Designing a minibinder for a bacterial diamine N-acetyltransferase

Target sequence: MTILETERLTLRKLSVDDAPFMLDLLNQPSFIQFIGDRGVRTLDDARDFIAKRYIPAYERLGFGIYLTSLKEDQTPIGICGLVKRDGLDDVDVGYAYLPKYWSKGYASESVSAVLAYARDELGIHRILGITTPDNTGSIRVLEKAGLKFERMVTLPGEEADLKLFAMDV

Starting binder sequence: SYDFEAMDEQELLEAYFRLALQLIRGELSEEDFKANVEEIARVSKEKGYEIADMYESFYKSALAAKKRGGKPLPIFQIG

This is the structural model for those sequences.
């Protein structure tokens, strides 16, 4: 069930049937480098991860992280959506794509569409983006979507110093 | 040993991330990692690949990830 579409992409809620894709994504060396190892090793681990980490947000919040697929053939390429975390006053946008789909403008396209969806359908008027200072690719995506650097933050229970970007939509 | 000159953009990127994972796991020295990444970046730039300028950023991120010891970050920002 499509939540939104872009020129080239569809975004929909994750289901446990997306476990093969999620297992592949979470075990990409790129994911491990930039995000870390979530300990998801089997299809059952991935089903559990989806069911416990992502699906509850859709009902509780009315939004969450969505599966992003190519409109042309419905090939899943990544995830993109909105996160509400306890350490921040506003929602933040997040995304993760398989490396073969990097540098094709897909992340910028989906992030921009999620920002518009948040404004128009969810009534959310301020959206954050947080990333490590060394993640130049993420910084470019956030800036291209219209987010501007505001300050450094350290989230509760974390040591990493993160860049916080924001946009009023 | 890798033949980076024979690789396309995706193959170079995959080779980069295999090396980065080895670094993070302590299976590759920082010196050898740096040398390979510099060669991947050089070949990528020579072939005109759009991602070529990102390898310096990727390198720094891999060093930071090794320092974290594999601990997951609370963020989703890659692609």
């Amino acid at each position: 069930m499509t939540i939104l579409e872009t020129e080239r992409l569809t975004l929909r809620k994750l289901s446990v049937d997306d476990a093969p894709f999620m297992l592949d994504l979470l075990n990409q060396p790129s994911f491990i480098q930039f995000i870390g190892d979530r300990g998801v090793r089997t299809l059952d681990d991935a089903r559990d991860f989806i069911a416990k980490r992502y699906i509850p947000a859709y009902e509780r919040l009315g939004f969450g992280i969505y599966l992003t697929s190519l409109k042309e053939d419905q090939t899943p390429i990544g995830i993109c959506g909105l996160v509400k975390r306890d350490g921040l006053d506003d929602v933040d946008v997040g995304y993760a794509y398989l490396p073969k789909y990097w540098s094709k403008g897909y992340a910028s396209e989906s992030v921009s569409a999620v920002l518009a969806y948040a404004r128009d359908e969810l009534g959310i008027h301020r959206i954050l983006g947080i990333t490590t200072p060394d993640n130049t690719g993420s910084i470019r995506v956030l800036e291209k979507a219209g987010l501007k650097f505001e300050r450094m933050v350290t989230l509760p229970g974390e040591e990493a110093d993160l860049k916080l970007f924001a946009m009023d939509v | 040993s890798y033949d980076f000159e024979a690789m396309d953009e995706q193959e170079l990127l995959e080779a980069y991330f295999r090396l980065a994972l080895q670094l993070i796991r302590g299976e590759l020295s920082e010196e050898d990692f740096k040398a390979n990444v510099e060669e991947i970046a050089r070949v990528s730039k020579e072939k005109g690949y759009e991602i070529a300028d990102m390898y310096e950023s990727f390198y720094k991120s891999a060093l930071a990830a090794k320092k974290r010891g594999g601990k997951p970050l609370p963020i989703f920002q890659i692609g």

Every structure and outcome here is a computed prediction, and no binding was measured.

1. Problem: Do I51Y, M54E and I78L damage the interface between the starting binder and the target?

Solution: No, they likely benefit binding. In a binder loop, Y51 rests against target W102 and hydrogen-bonds to target S103, both of which isoleucine only grazed. On helix 3, E54 trades methionine's contact with target T136 for a hydrogen bond and adds a salt bridge to target R140. In the C-terminal loop, L78 keeps its backbone bonds to target Y95 and Y97 and its greasy pocket of target F31, F34, I35 and A96, while also reaching S30 and W102. Any of these may help, and all carry forward into the baseline.

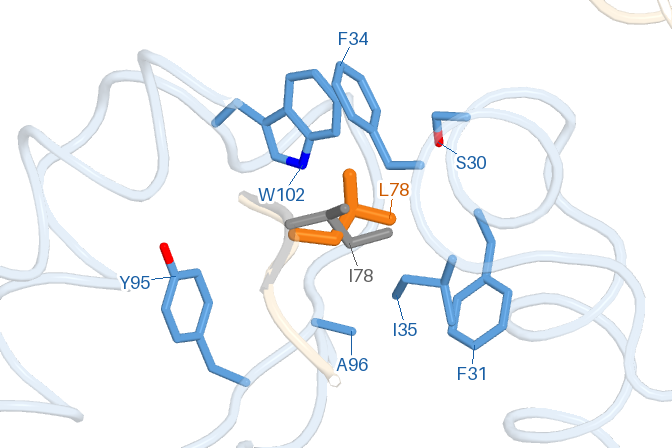
I78L, with the old side chain gray, the new one orange, and target residues including F31, F34 and W102 blue. The close-ups each come from a single predicted structure, whose polar contacts are dashed; the discussion ignores those that don't recur across predictions.

2. Problem: Is the candidate with L13Y, Y16I, R18N and L21H better than, worse than or the same as the baseline?

Solution: Far worse, by prediction, and it cannot be placed reliably on the target. All these mutations lie on helix 1, where Y16 hydrogen-bonds to target Q33 and L21 leans on target P29 and I32. Isoleucine cannot make that bond and histidine is more polar than leucine, which may explain the loss.

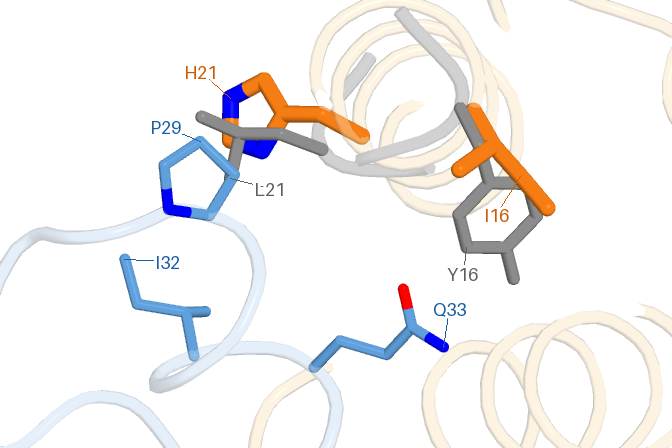
L21H and Y16I beside target P29, I32 and Q33.

3. Problem: How do F58V, P72S and Q77T change binding to the target?

Solution: They are predicted to erode it sharply. V58 retains phenylalanine's partners, while loop residue S72 loses contact with target D37 but hydrogen-bonds to target R38. Q77 reaches the backbone of target V93 and I130; the shorter threonine bonds to target T131 instead. Glutamine's reach may matter, though it is not tested alone.

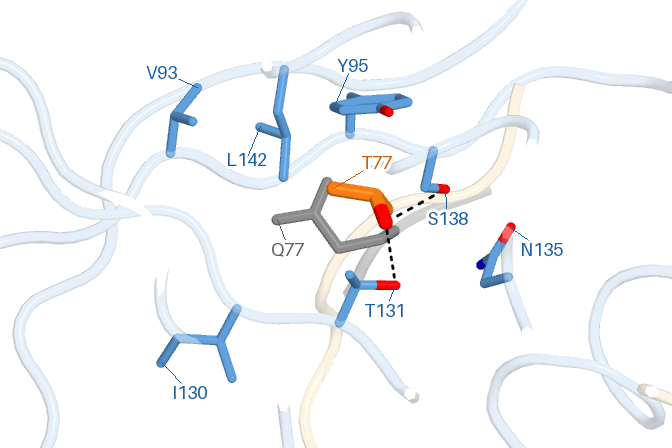
Q77T among target V93, I130, T131 and S138.

4. Problem: Would L21I, E54I, K60H and I75T make the binder better?

Solution: Probably not; it looks worse. I54 gives up the salt bridge to target R140 and the hydrogen bond to target T136, and I21 loses target P29. T75 still meets target I130, T131 and L162, but brings a hydroxyl into a largely nonpolar spot, a plausible further cost. Position 60 stays marginal.

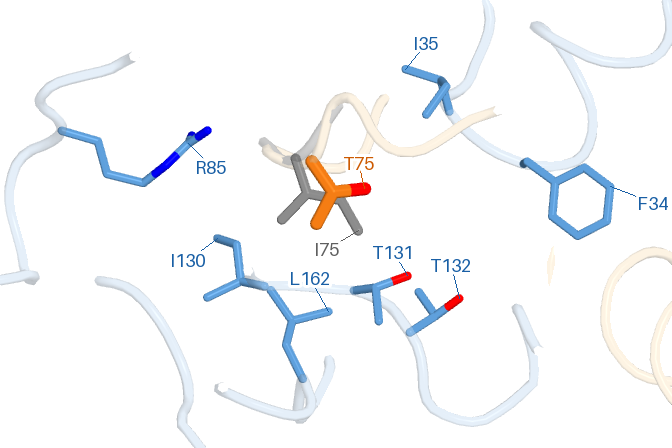
I75T near target I130, T131 and L162.

5. Problem: Does the candidate with Y16R, R25I, Y51F and F76I bind less well than the baseline?

Solution: Yes, far less well in the model. R16 loses target Q33, and F51, lacking tyrosine's hydroxyl, leaves target S103 and W102. Position 25 has little contact to lose. Loop residue I76 keeps its backbone pairing with target Y95 but no longer touches target F31, I35 or I79, suggesting that it underfills this hydrophobic pocket.

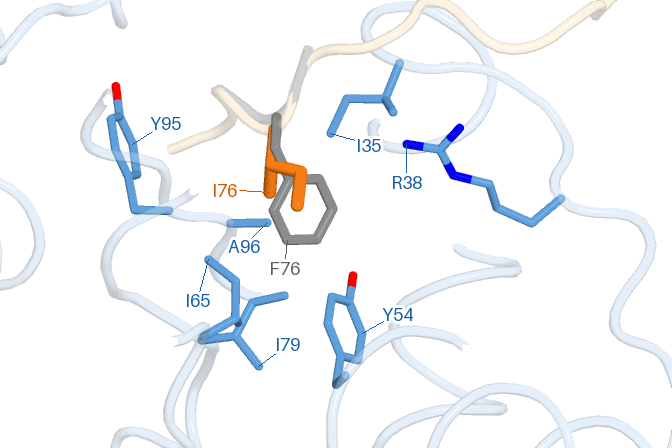
F76I with target I35, Y54, I65 and I79.

6. Problem: Do F17Y, R25F and L78H harm the interface?

Solution: Yes, binding likely suffers greatly. The contacts alone do not explain it: Y17 keeps its neighbors, F25 gains target I32, and H78 adds hydrogen bonds to target S30 and the backbone of target F31 and Y97. Burying a polar ring in leucine's greasy pocket may cost more than those bonds repay.

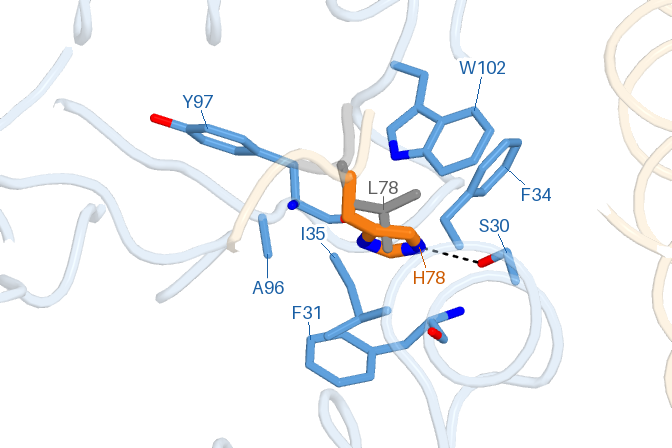
L78H among target S30, F31, F34 and Y97.

7. Problem: How does the candidate with Y16R, S61E and L78R compare with the baseline?

Solution: It is predicted to be far worse, with no dependable binding arrangement. Y16 and S61 both hydrogen-bond to target Q33 in the baseline, and both are replaced with charged residues. Arginine at 78 would also put a charge in the hydrophobic pocket. Each is a plausible cause.

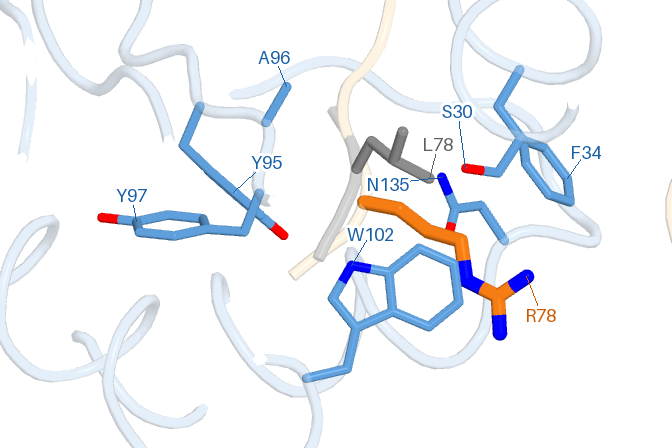
L78R near target F34, A96 and W102.

8. Problem: What do Y51F, E54N, I75L and L78F do to binding?

Solution: They are expected to weaken it. F51 and N54 lose their hold on the target, and L75 loses target T131 while gaining a backbone bond to target R38. F78 remains in the pocket but forfeits the backbone pairing with target Y95 and Y97, and nearby binder F76 loses some packing. The ring may be too bulky for the loop to sit properly.

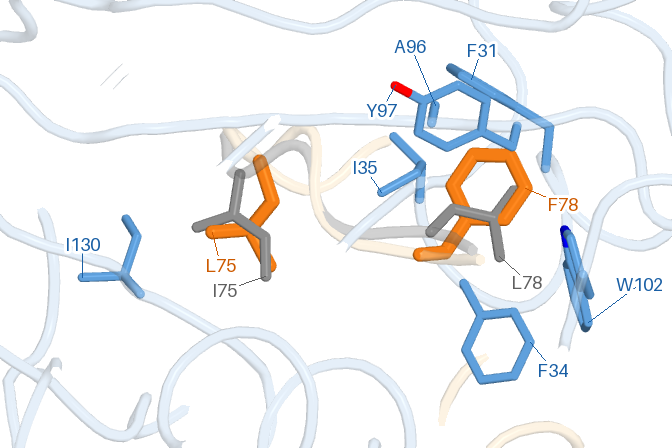
L78F and I75L with target F31, F34, Y97 and I130.

9. Problem: Would Q10R, A64G, K71G and F76D improve the binder?

Solution: Probably not; it looks far worse. R10 gains contact with target K100, and the glycines replace residues that hardly reach the target. D76 keeps the backbone pairing with target Y95 but loses all of phenylalanine's hydrophobic packing. A small, charged side chain in that pocket is the likeliest cause.

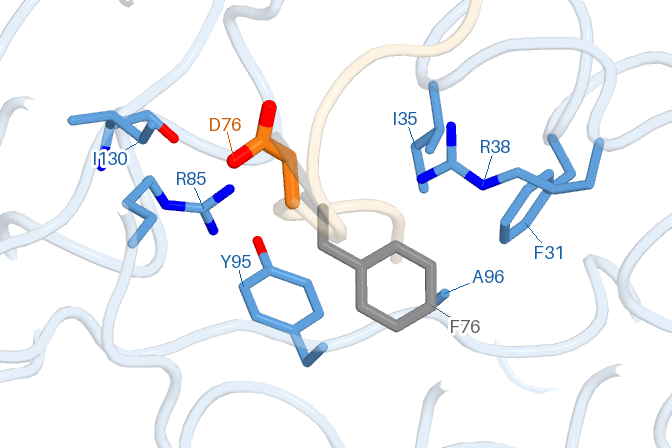
F76D near target F31, I35 and Y95.

10. Problem: Do F17L, L21R, E50S and S61P leave the binder weaker than the baseline?

Solution: Yes, much weaker by prediction, and the model settles on no reliable complex. F17 normally spreads across target P29, S30, Q33, F34 and W102, which leucine may cover less well. R21 brings charge to a nonpolar patch, E50S removes the glutamate that bonds to target S103, and proline may distort helix 3.

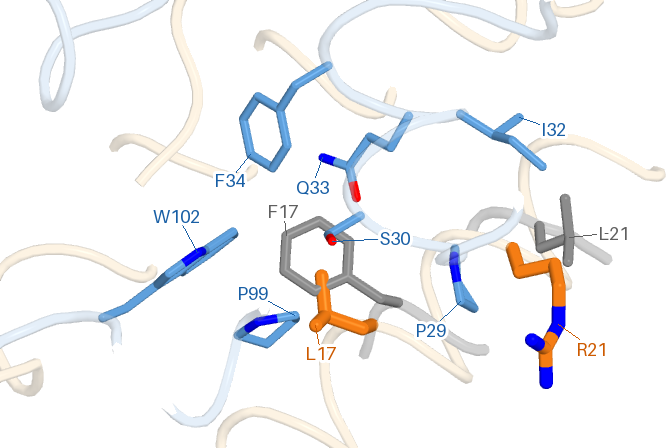
F17L and L21R beside target P29, I32, F34 and W102.

11. Problem: Are I24N, Y51T, F76Y and Q77S damaging to the interface?

Solution: Yes, binding likely suffers badly. N24 loses target Q33, and T51 only brushes target S103. Y76 hydrogen-bonds to target Y54 but leaves target F31, I35 and I65. Serine at 77, like threonine earlier, appears too short to bond with the backbone of target V93 and I130.

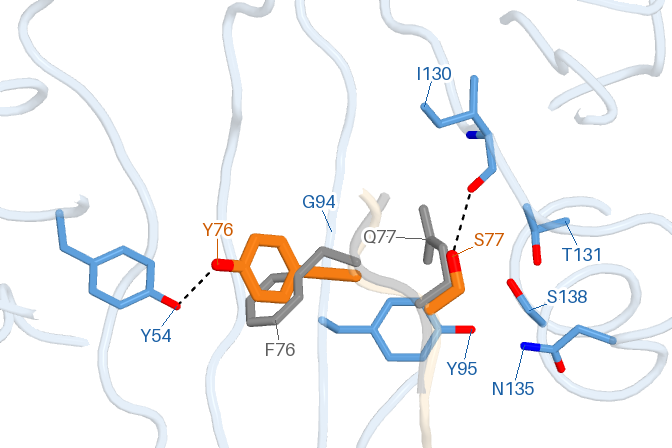
F76Y and Q77S with target Y54, Y95, I130 and N135.

12. Problem: Is the candidate with L13F, L21K, S57T and Q77R better, worse or unchanged?

Solution: Far worse, according to the prediction. F13 gains packing against target P99 and W102, and K21 keeps leucine's partners, but T57 loses the hydrogen bond to target T136. R77 makes only glancing contacts where glutamine was firmly bonded. Length alone seems insufficient here; the amide probably matters too.

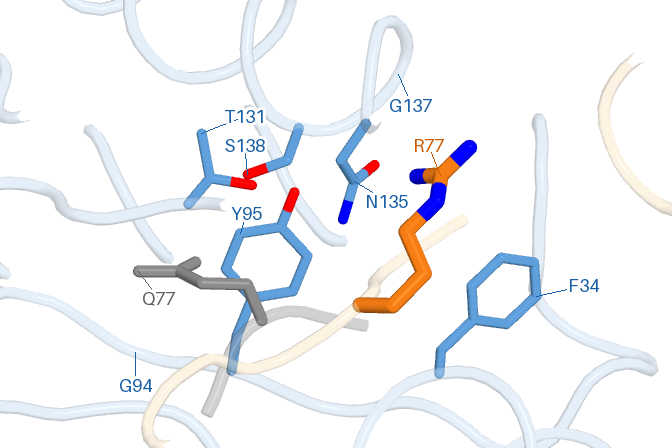
Q77R near target Y95, T131, N135 and S138.

13. Problem: How do D32E, S61G, L73I and I75V affect binding?

Solution: They are predicted to boost it. Loop residue I73 keeps its backbone pairing with target I35 and now nestles against that residue too, though its bond to target R38 goes. V75 retains isoleucine's partners, E32 on helix 2 stays off the interface, and G61 loses serine's bond to target Q33. The contacts do not clearly explain the gain, although β-branched residues may suit the extended loop. All these mutations join the baseline.

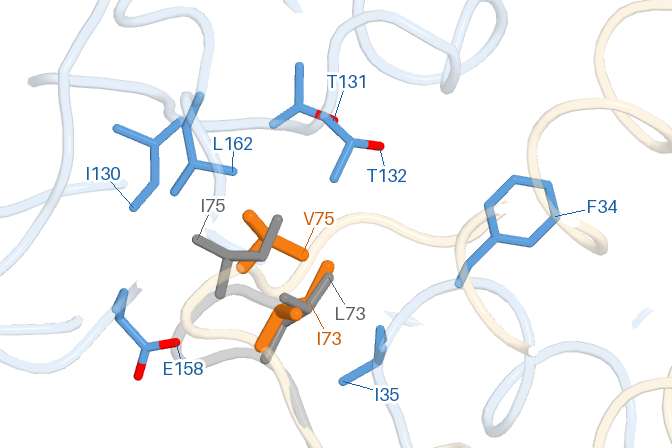
I75V and L73I with target I35, I130, T131 and L162.

14. Problem: Would K60Y, A65G, K71E and L78G give a better binder?

Solution: Probably not; it looks much worse. Positions 60 and 71 have little contact either way, while G65 loses target Q33. G78 vacates the hydrophobic pocket and loses the backbone pairing with target Y95 and Y97, suggesting that the side chain helps hold the loop in place.

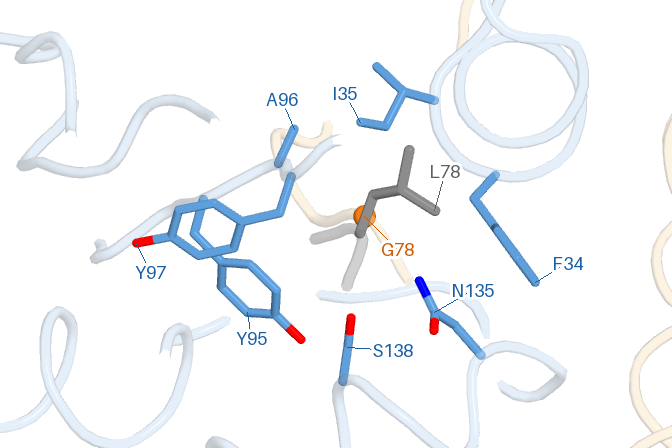
L78G near target F34, I35, Y95 and Y97.

15. Problem: Does the candidate with Y16F, I24T, S57I and F76Y bind less well than the baseline?

Solution: Yes, far less well by prediction. F16 and T24 both lose their grip on target Q33, and I57 swaps the hydrogen bond to target T136 for packing. Y76 again bonds to target Y54 while losing target F31 and I65. Its hydroxyl may shift the ring, though neither F76Y candidate isolates that effect.

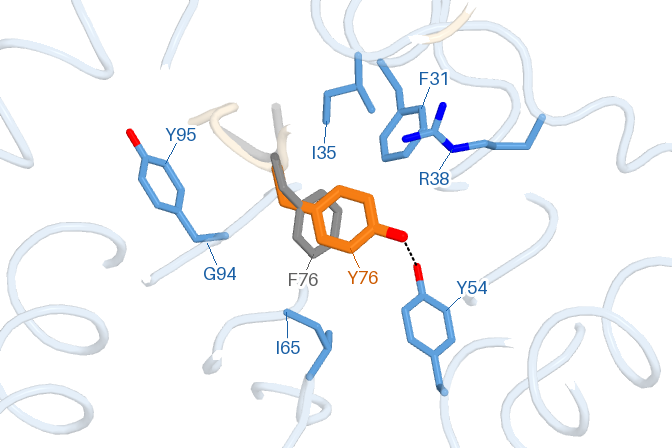
F76Y among target F31, I35, Y54 and I65.

16. Problem: Do Q10M, L13I, K34R and G61N damage the interface?

Solution: No, they likely benefit binding. Where glycine scarcely made contact, N61 hydrogen-bonds to target Q33, T132 and D134 and lies against target F34. Its amide can both donate and accept hydrogen bonds, making it a plausible contributor. M10 adds target P99, I13 loses target W102, and R34 stays off the interface. All are kept.

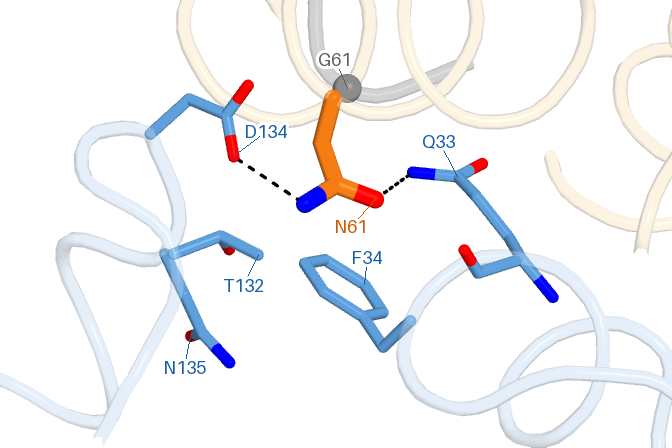
G61N with target Q33, F34, T132 and D134.

This candidate is the best overall, predicted to bind far better than the start through a confidently modelled interface.

Final binder sequence: SYDFEAMDEMELIEAYFRLALQLIRGELSEEEFRANVEEIARVSKEKGYEYADEYESFYKNALAAKKRGGKPIPVFQLG

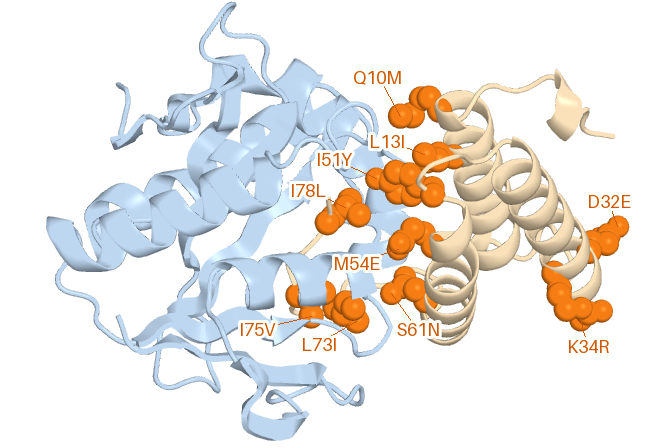
The final complex, with the target pale blue, the binder pale orange and side chains that differ from the start as orange spheres.

The predictions favor a C-terminal binder loop that pairs its backbone with target I35, Y95 and Y97. It does best with phenylalanine at 76 and leucine at 78 filling hydrophobic pockets, glutamine at 77 reaching the target backbone, and compact nonpolar residues at 73 and 75.

On helix 1, they favor Y16, F17, L21 and I24 covering target P29 through F34. Elsewhere, they favor tyrosine at 51 against target W102 and S103, glutamate at 54 opposite target R140, serine at 57 bonded to target T136, and asparagine at 61 bridging target Q33 and D134.

They argue against charged, polar or undersized side chains at 76 and 78, a bulky ring at 78, replacing Q77, and stripping the contacts around target Q33. Because every candidate combines mutations, these preferences remain inferences.